Substitutions in a minibinder against coactosin-like protein

The target is coactosin-like protein from Mytilus.

Target sequence: MEFTGFRKIAILDDQEAVTIAYKDVRDDHTDTKWLLLKYSAENKIVLHWTGSDCGKFFAKFTDKVRLFAFIRLDFEEKGPETIKRTKFVLLSWIGQDVANEKRQRVHGDRECIKSVIKDYDCELCLYEETGIDEKLILQKVEEAETK

Starting binder: YRNQEGDTPEARALRAELEALIERIEARGEEIGARVDAREGKEEEGQGDNRLLAEVAVMRLRAKHLSLKEAIEIKKEALALLEEFLAEN

Folding the sequences together gives this model.
């Protein structure tokens, strides 16, 4: 049965917390590089954690979880002059072991996040990946920017 | 953190204390976060630990705009919340 009622639409439970974290990740003067969001109930998504360490970030992306992230990528383009670039990525992750009923929810539910996280350079949806690291993210970002 | 003058002995002591608190808060947050992850699919049963993590995360972010002494006090409060939760659960 197809259902399109209000119970299929997630909300951000504490938009202010997410807003604070979002602004901190975008702030050039802080060391925060990422924020994570998780489901806290069937129809609720909340701020989970924030940080700056890449290893701790990638460790959260397991086969059994659904995660959303907003991340800051700082990198250098090599050439006659070294040029620093910043990219912001909105990321959705569905682990391979997540039940189909929960997988089906993510597509619609992620839209509630965009009521707060409005400015990003690309959106990545990693629904069939077995792992995540910096190389994968950069590859996906480059693919998203190439037409 | 707001501008902190040079390498005075007092400033170094405050930075060391702050770094120790940061590490302890991260460790406790990881411990609680692992419990949240273990309840994937049963999120309704663990709502208190998710809310605590979010509250602490906001405290950490707000502390970055304070003086070293003020940030230390906020981080002590955050750590106490995490440790009290772990002791009770």
């Amino acid at each position: 049965m197809e259902f399109t009622g209000f119970r299929k639409i997630a909300i951000l439970d504490d938009q202010e917390a997410v807003t604070i974290a979002y602004k901190d990740v975008r702030d050039d003067h802080t060391d925060t590089k990422w924020l994570l969001l998780k489901y806290s109930a069937e129809n609720k998504i909340v701020l989970h954690w924030t940080g700056s360490d890449c290893g701790k970030f990638f460790a959260k992306f397991t086969d059994k979880v659904r995660l959303f992230a907003f991340i800051r990528l700082d990198f250098e383009e090599k050439g006659p002059e070294t040029i620093k670039r910043t990219k912001f990525v909105l990321l959705s992750w569905i682990g391979q072991d997540v039940a189909n009923e929960k997988r089906q929810r993510v597509h619609g539910d992620r839209e509630c996040i965009k009521s707060v996280i409005k400015d990003y350079d690309c959106e990545l949806c990693l629904y069939e990946e077995t792992g995540i690291d910096e190389k994968l993210i950069l590859q996906k970002v480059e693919e998203a920017e190439t037409k | 953190y707001r501008n902190q003058e040079g390498d005075t002995p007092e400033a170094r002591a405050l930075r060391a204390e702050l770094e120790a608190l940061i590490e302890r808060i991260e460790a406790r947050g990881e411990e609680i976060g692992a419990r949240v992850d273990a309840r994937e699919g049963k999120e309704e049963e663990g709502q208190g630990d998710n809310r605590l993590l979010a509250e602490v995360a906001v405290m950490r972010l707000r502390a970055k705009h304070l003086s070293l002494k003020e940030a230390i006090e906020i981080k002590k409060e955050a750590l106490a919340l995490l440790e009290e939760f772990l002791a009770e659960n």

All structures and changes in binding described here are predicted, not measured.

The first variant changes V to L at position 58, R to F at 60 and K to H at 64, all in the binder's second helix. Here predicted binding falls sharply. L58 still rests on target A17, but F60 gives up the arginine's contacts with target W49 and T50. H64 hydrogen-bonds to target D24 where lysine formed salt bridges with D24 and D31. Losing that charge pairing may contribute, though no substitution is isolated.

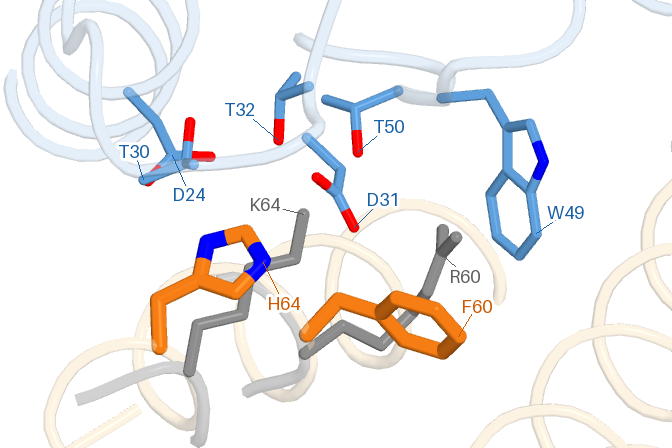
K64H and R60F near target D24, D31 and W49, with old side chains gray, new ones orange and target residues blue. Here and below, any dashes link polar atoms that lie close in one sampled model; the text goes by what most predictions agree on, which may be fewer bonds.

Next come N to L at position 50, R to M at 60 and K to E at 69. Relative to the starting design, this variant is predicted to bind better, and it becomes the template. L50 keeps target S40 but loses V46 and H48, M60 lets go of the target, and position 69 stays out of contact. Binder H65 gains a hydrogen bond to target D24. These contacts hardly explain the improvement, but R60 seems dispensable.

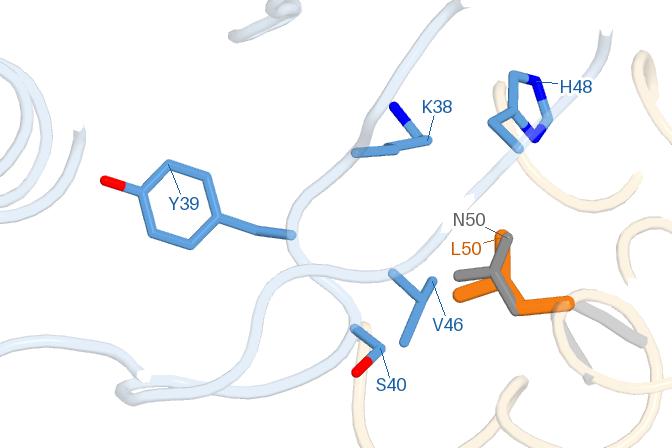
N50L beside target S40, V46 and H48.

E to K at position 26, in the first helix, makes predicted binding weaker. In the template, the glutamate hydrogen-bonds to target W49, whereas lysine finds no lasting partner. Its amine cannot accept a hydrogen bond, and nearby target K56 may repel it.

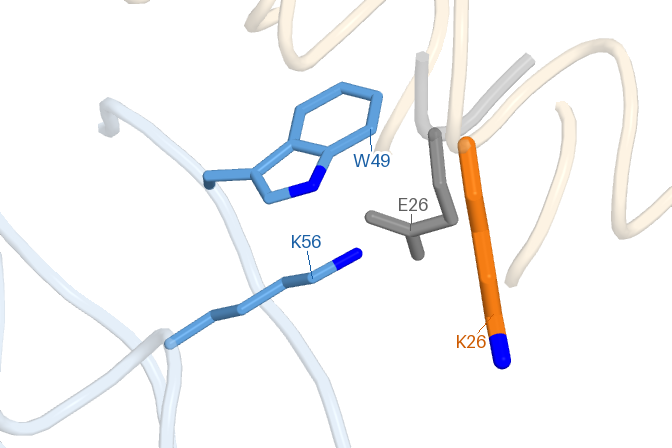
E26K with target W49 and K56.

The next variant combines E to F at position 44, Q to L at 47 and L to Y at 61. Here predicted binding drops steeply, leaving no reliable placement on the target. Binder Q47 had hydrogen-bonded to the backbone of target S40, which a leucine side chain cannot do. L61 had nestled among target I20, A21, D24, T32 and T50, where tyrosine may be too bulky.

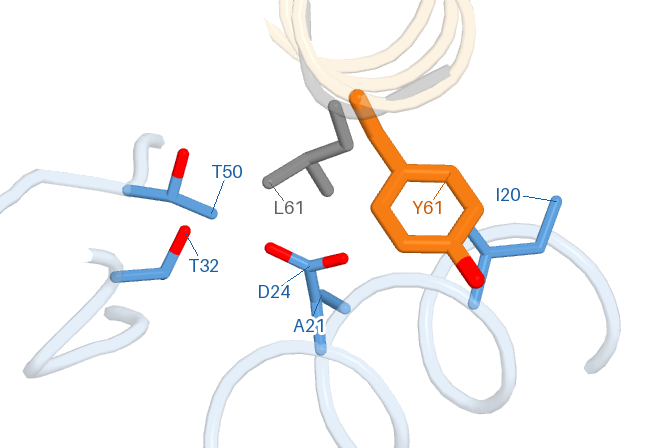
L61Y, laid onto the template's pose, with target I20, A21, D24, T32 and T50.

Relative to the template, the variant with E to L at position 44 is expected to bind about the same, and it is not kept. Both side chains only graze the target around S40, suggesting a peripheral position.

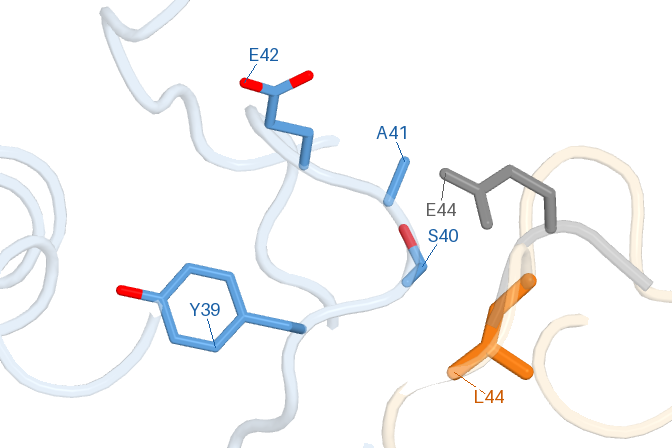
E44L near target S40, A41 and E42.

Together, V to Q at position 36, E to W at 40 and L to N at 53 make predicted binding much weaker, with no trustworthy arrangement of the complex. Binder V36 had leaned on target K38, the loop residue E40 had paired with that lysine's charge, and L53 had covered target W49. Two greasy contacts turn polar and an acid disappears, so the cause could lie with any of them.

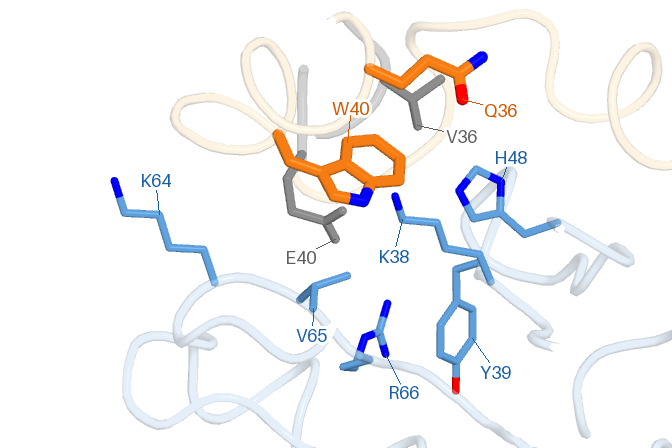
E40W and V36Q near target K38, H48, V65 and R66.

Another variant takes A to F at position 54, V to M at 58 and L to I at 61. Here predicted binding goes down. F54 and M58 both cover target A17 and L47, but I61 keeps only A21 and D24, and binder R62 loses its salt bridge with target E16. Isoleucine, branching closer to the backbone, may fit less well, or the larger neighbours may displace the helix.

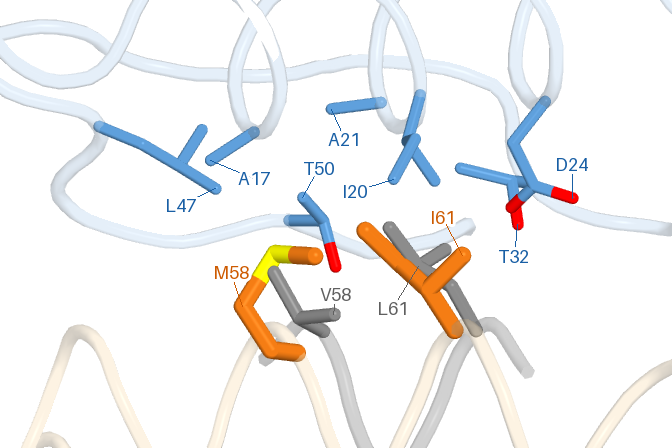
L61I and V58M against target A17, I20, A21, D24 and L47.

Relative to the template, the variant with A to E at position 54, L to S at 61 and R to G at 62 is predicted to bind far worse, and its placement becomes uncertain. Serine lacks leucine's hydrophobic bulk, while glycine removes the salt bridge with target E16 and tends to loosen helices. Any of the three substitutions could contribute.

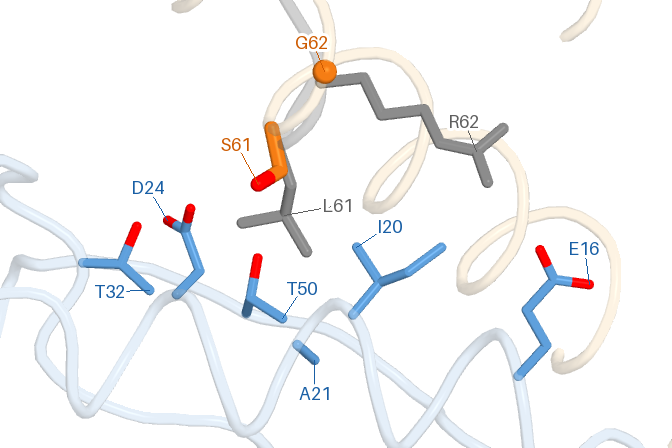
L61S and R62G, laid onto the template's pose, near target E16, I20 and A21.

Changing E to Q at position 26, G to E at 41 and E to Q at 43 makes predicted binding weaker. Q26 preserves the hydrogen bond to target W49, and E41 reaches target K64 from the loop. Q43, however, loses both target S40 and the salt bridge with K102, making its missing charge a plausible cause.

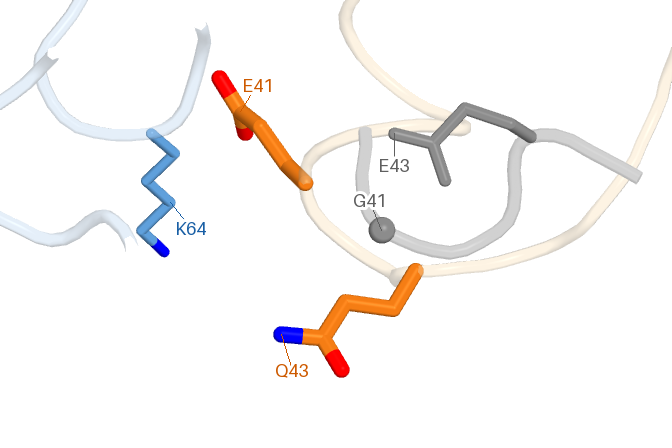
E43Q and G41E near target K64, with the old binder laid onto the new pose.

Then come A to Y at position 54, L to Y at 61 and R to I at 62. Here predicted binding falls a long way, with no dependable model of the complex. Two large rings may crowd the second helix's binding face, and isoleucine cannot replace arginine's pairing with target E16.

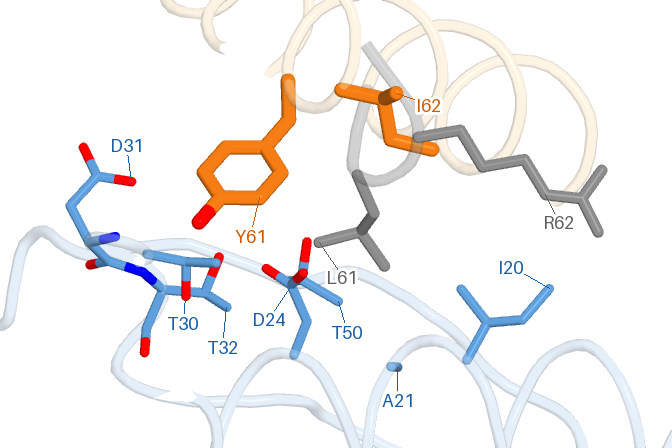
L61Y and R62I, laid onto the template's pose, near target I20, A21, D24 and T50.

Relative to the template, the variant with G to A at position 29 is predicted to bind better, and it is carried forward. Glycine made no steady contact, whereas alanine's methyl group sits against target W49. It likely fills a small gap beside the ring, and may also steady the first helix.

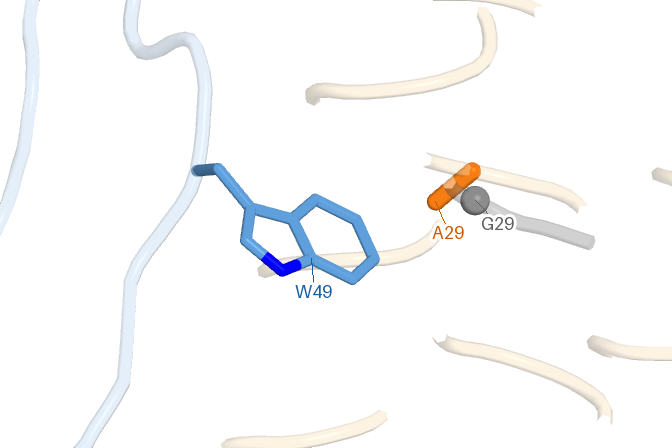
G29A beside target W49.

Q to H at position 47 makes predicted binding little different, so glutamine stays. In this template it only brushes target S40 and A41. Histidine lies against S40, while binder E43 loses its salt bridge with target K102, and the two effects may cancel.

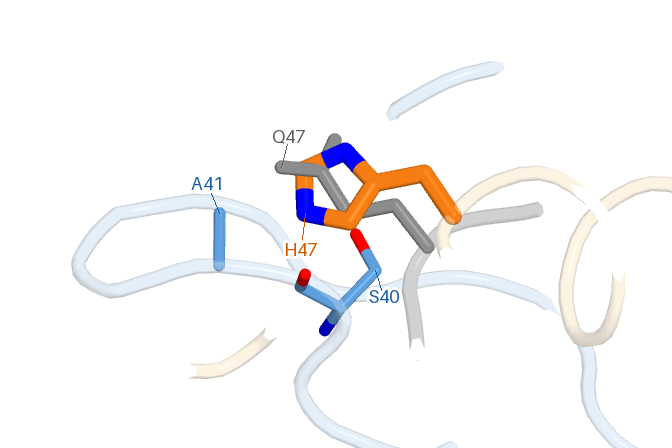
Q47H with target S40 and A41.

The next variant has D to W at position 37, L to Q at 50 and A to Y at 57. Here predicted binding is greatly reduced, and no convincing complex emerges. Binder D37 had formed a salt bridge with target K38, L50 had rested on S40, and A57 had sat against W49. Lost charge and crowding at the tryptophan are both possible causes.

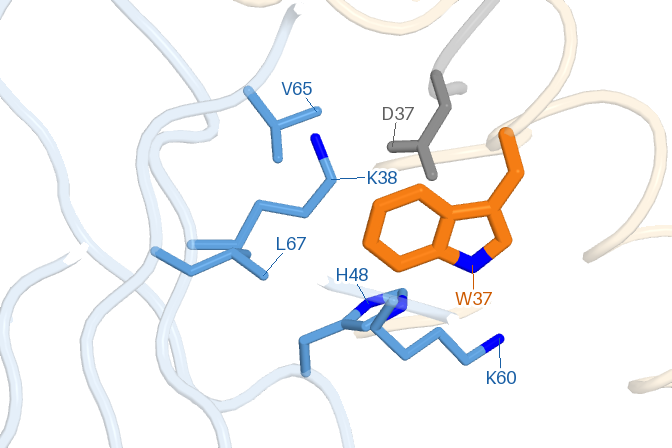
D37W near target K38, H48 and V65.

Relative to the template, the variant with A to L at position 29 is expected to bind much worse. Leucine still touches target W49, but binder I25 and E26 lose their hold on it, and new salt bridges elsewhere do not compensate. The gap seems to fit a methyl group, with leucine prying its neighbours away.

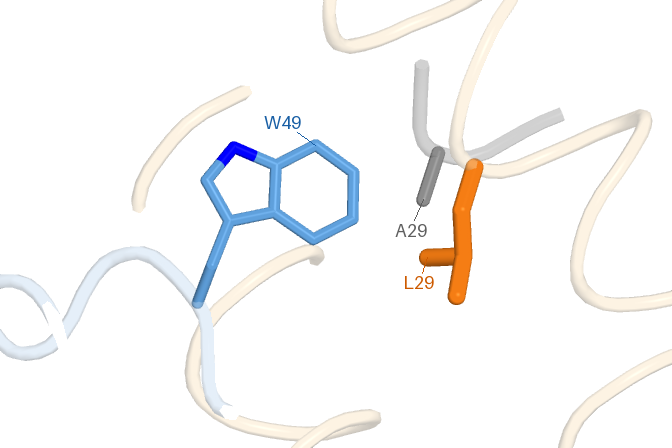
A29L beside target W49.

A to K at position 54 makes predicted binding stronger, and this becomes the template. Alanine touched target L47, while lysine stretches along A17 and V46 to form a salt bridge with D14. Binder E40 also pairs with target K38 again. A flexible, positive side chain appears to suit this spot, consistent with the poorer predictions for variants carrying glutamate or aromatic rings there, although those had other substitutions too.

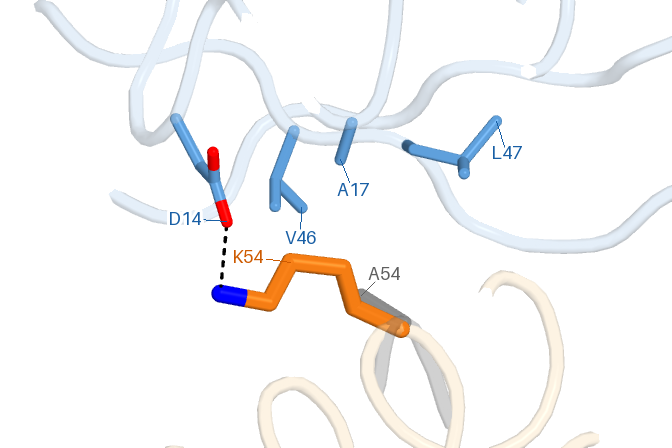
A54K with target D14, A17, V46 and L47.

With E to I at position 43, predicted binding goes down, and glutamate is retained. In this template it lies on target Y39 and S40 and forms a salt bridge with R66. Isoleucine only skims the surface, and binder L53 also slips off target W49. As with glutamine earlier, losing the acid probably matters.

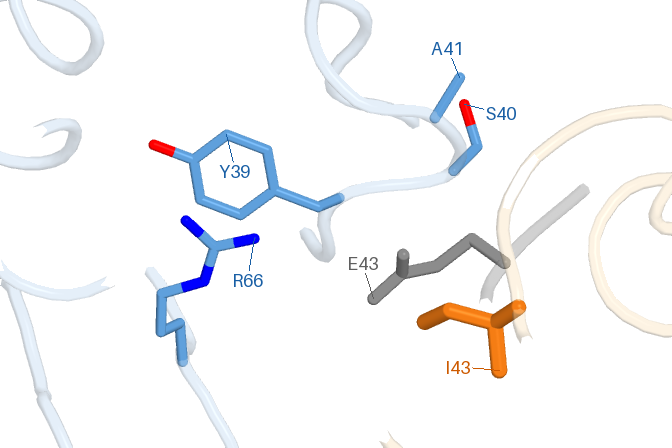
E43I near target Y39, S40 and R66.

The best design carries G29A, N50L, A54K, R60M and K69E, and is predicted to bind far better than the start, with a confidently modelled interface.

Final binder: YRNQEGDTPEARALRAELEALIERIEARAEEIGARVDAREGKEEEGQGDLRLLKEVAVMMLRAKHLSLEEAIEIKKEALALLEEFLAEN

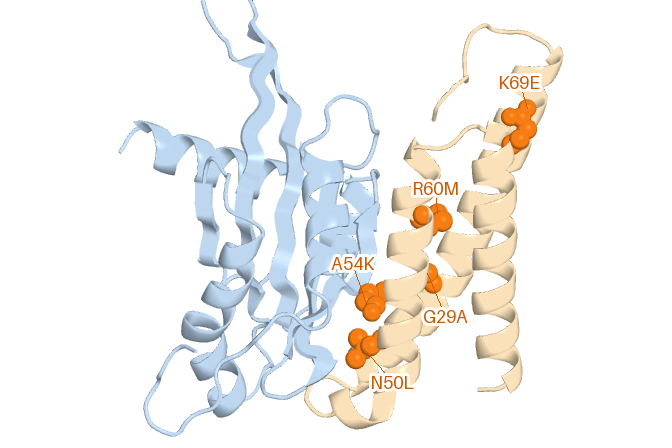
The final complex, with the target pale blue, the binder pale orange and side chains that differ from the start as orange spheres.

The predictions favor a snug cover over target W49, made from binder I25, A29, L53, V56 and A57, with a hydrogen-bond acceptor at 26. They also favor keeping leucine at 61 against target I20, A21 and T50, though that position was only changed alongside others.

Around these contacts, the favored charges complement the target's. Binder acids at 37, 40 and 43 meet target K38 and R66, while binder K54, R62 and K64 meet target D14, E16 and D31. Binder positions 44 and 47 tolerate some change.

Single substitutions argue against lysine at 26, leucine at 29 and a hydrophobic replacement for the acid at 43. Combined ones suggest, less firmly, avoiding large rings at 54, 57 and 61 and preserving the other salt bridges.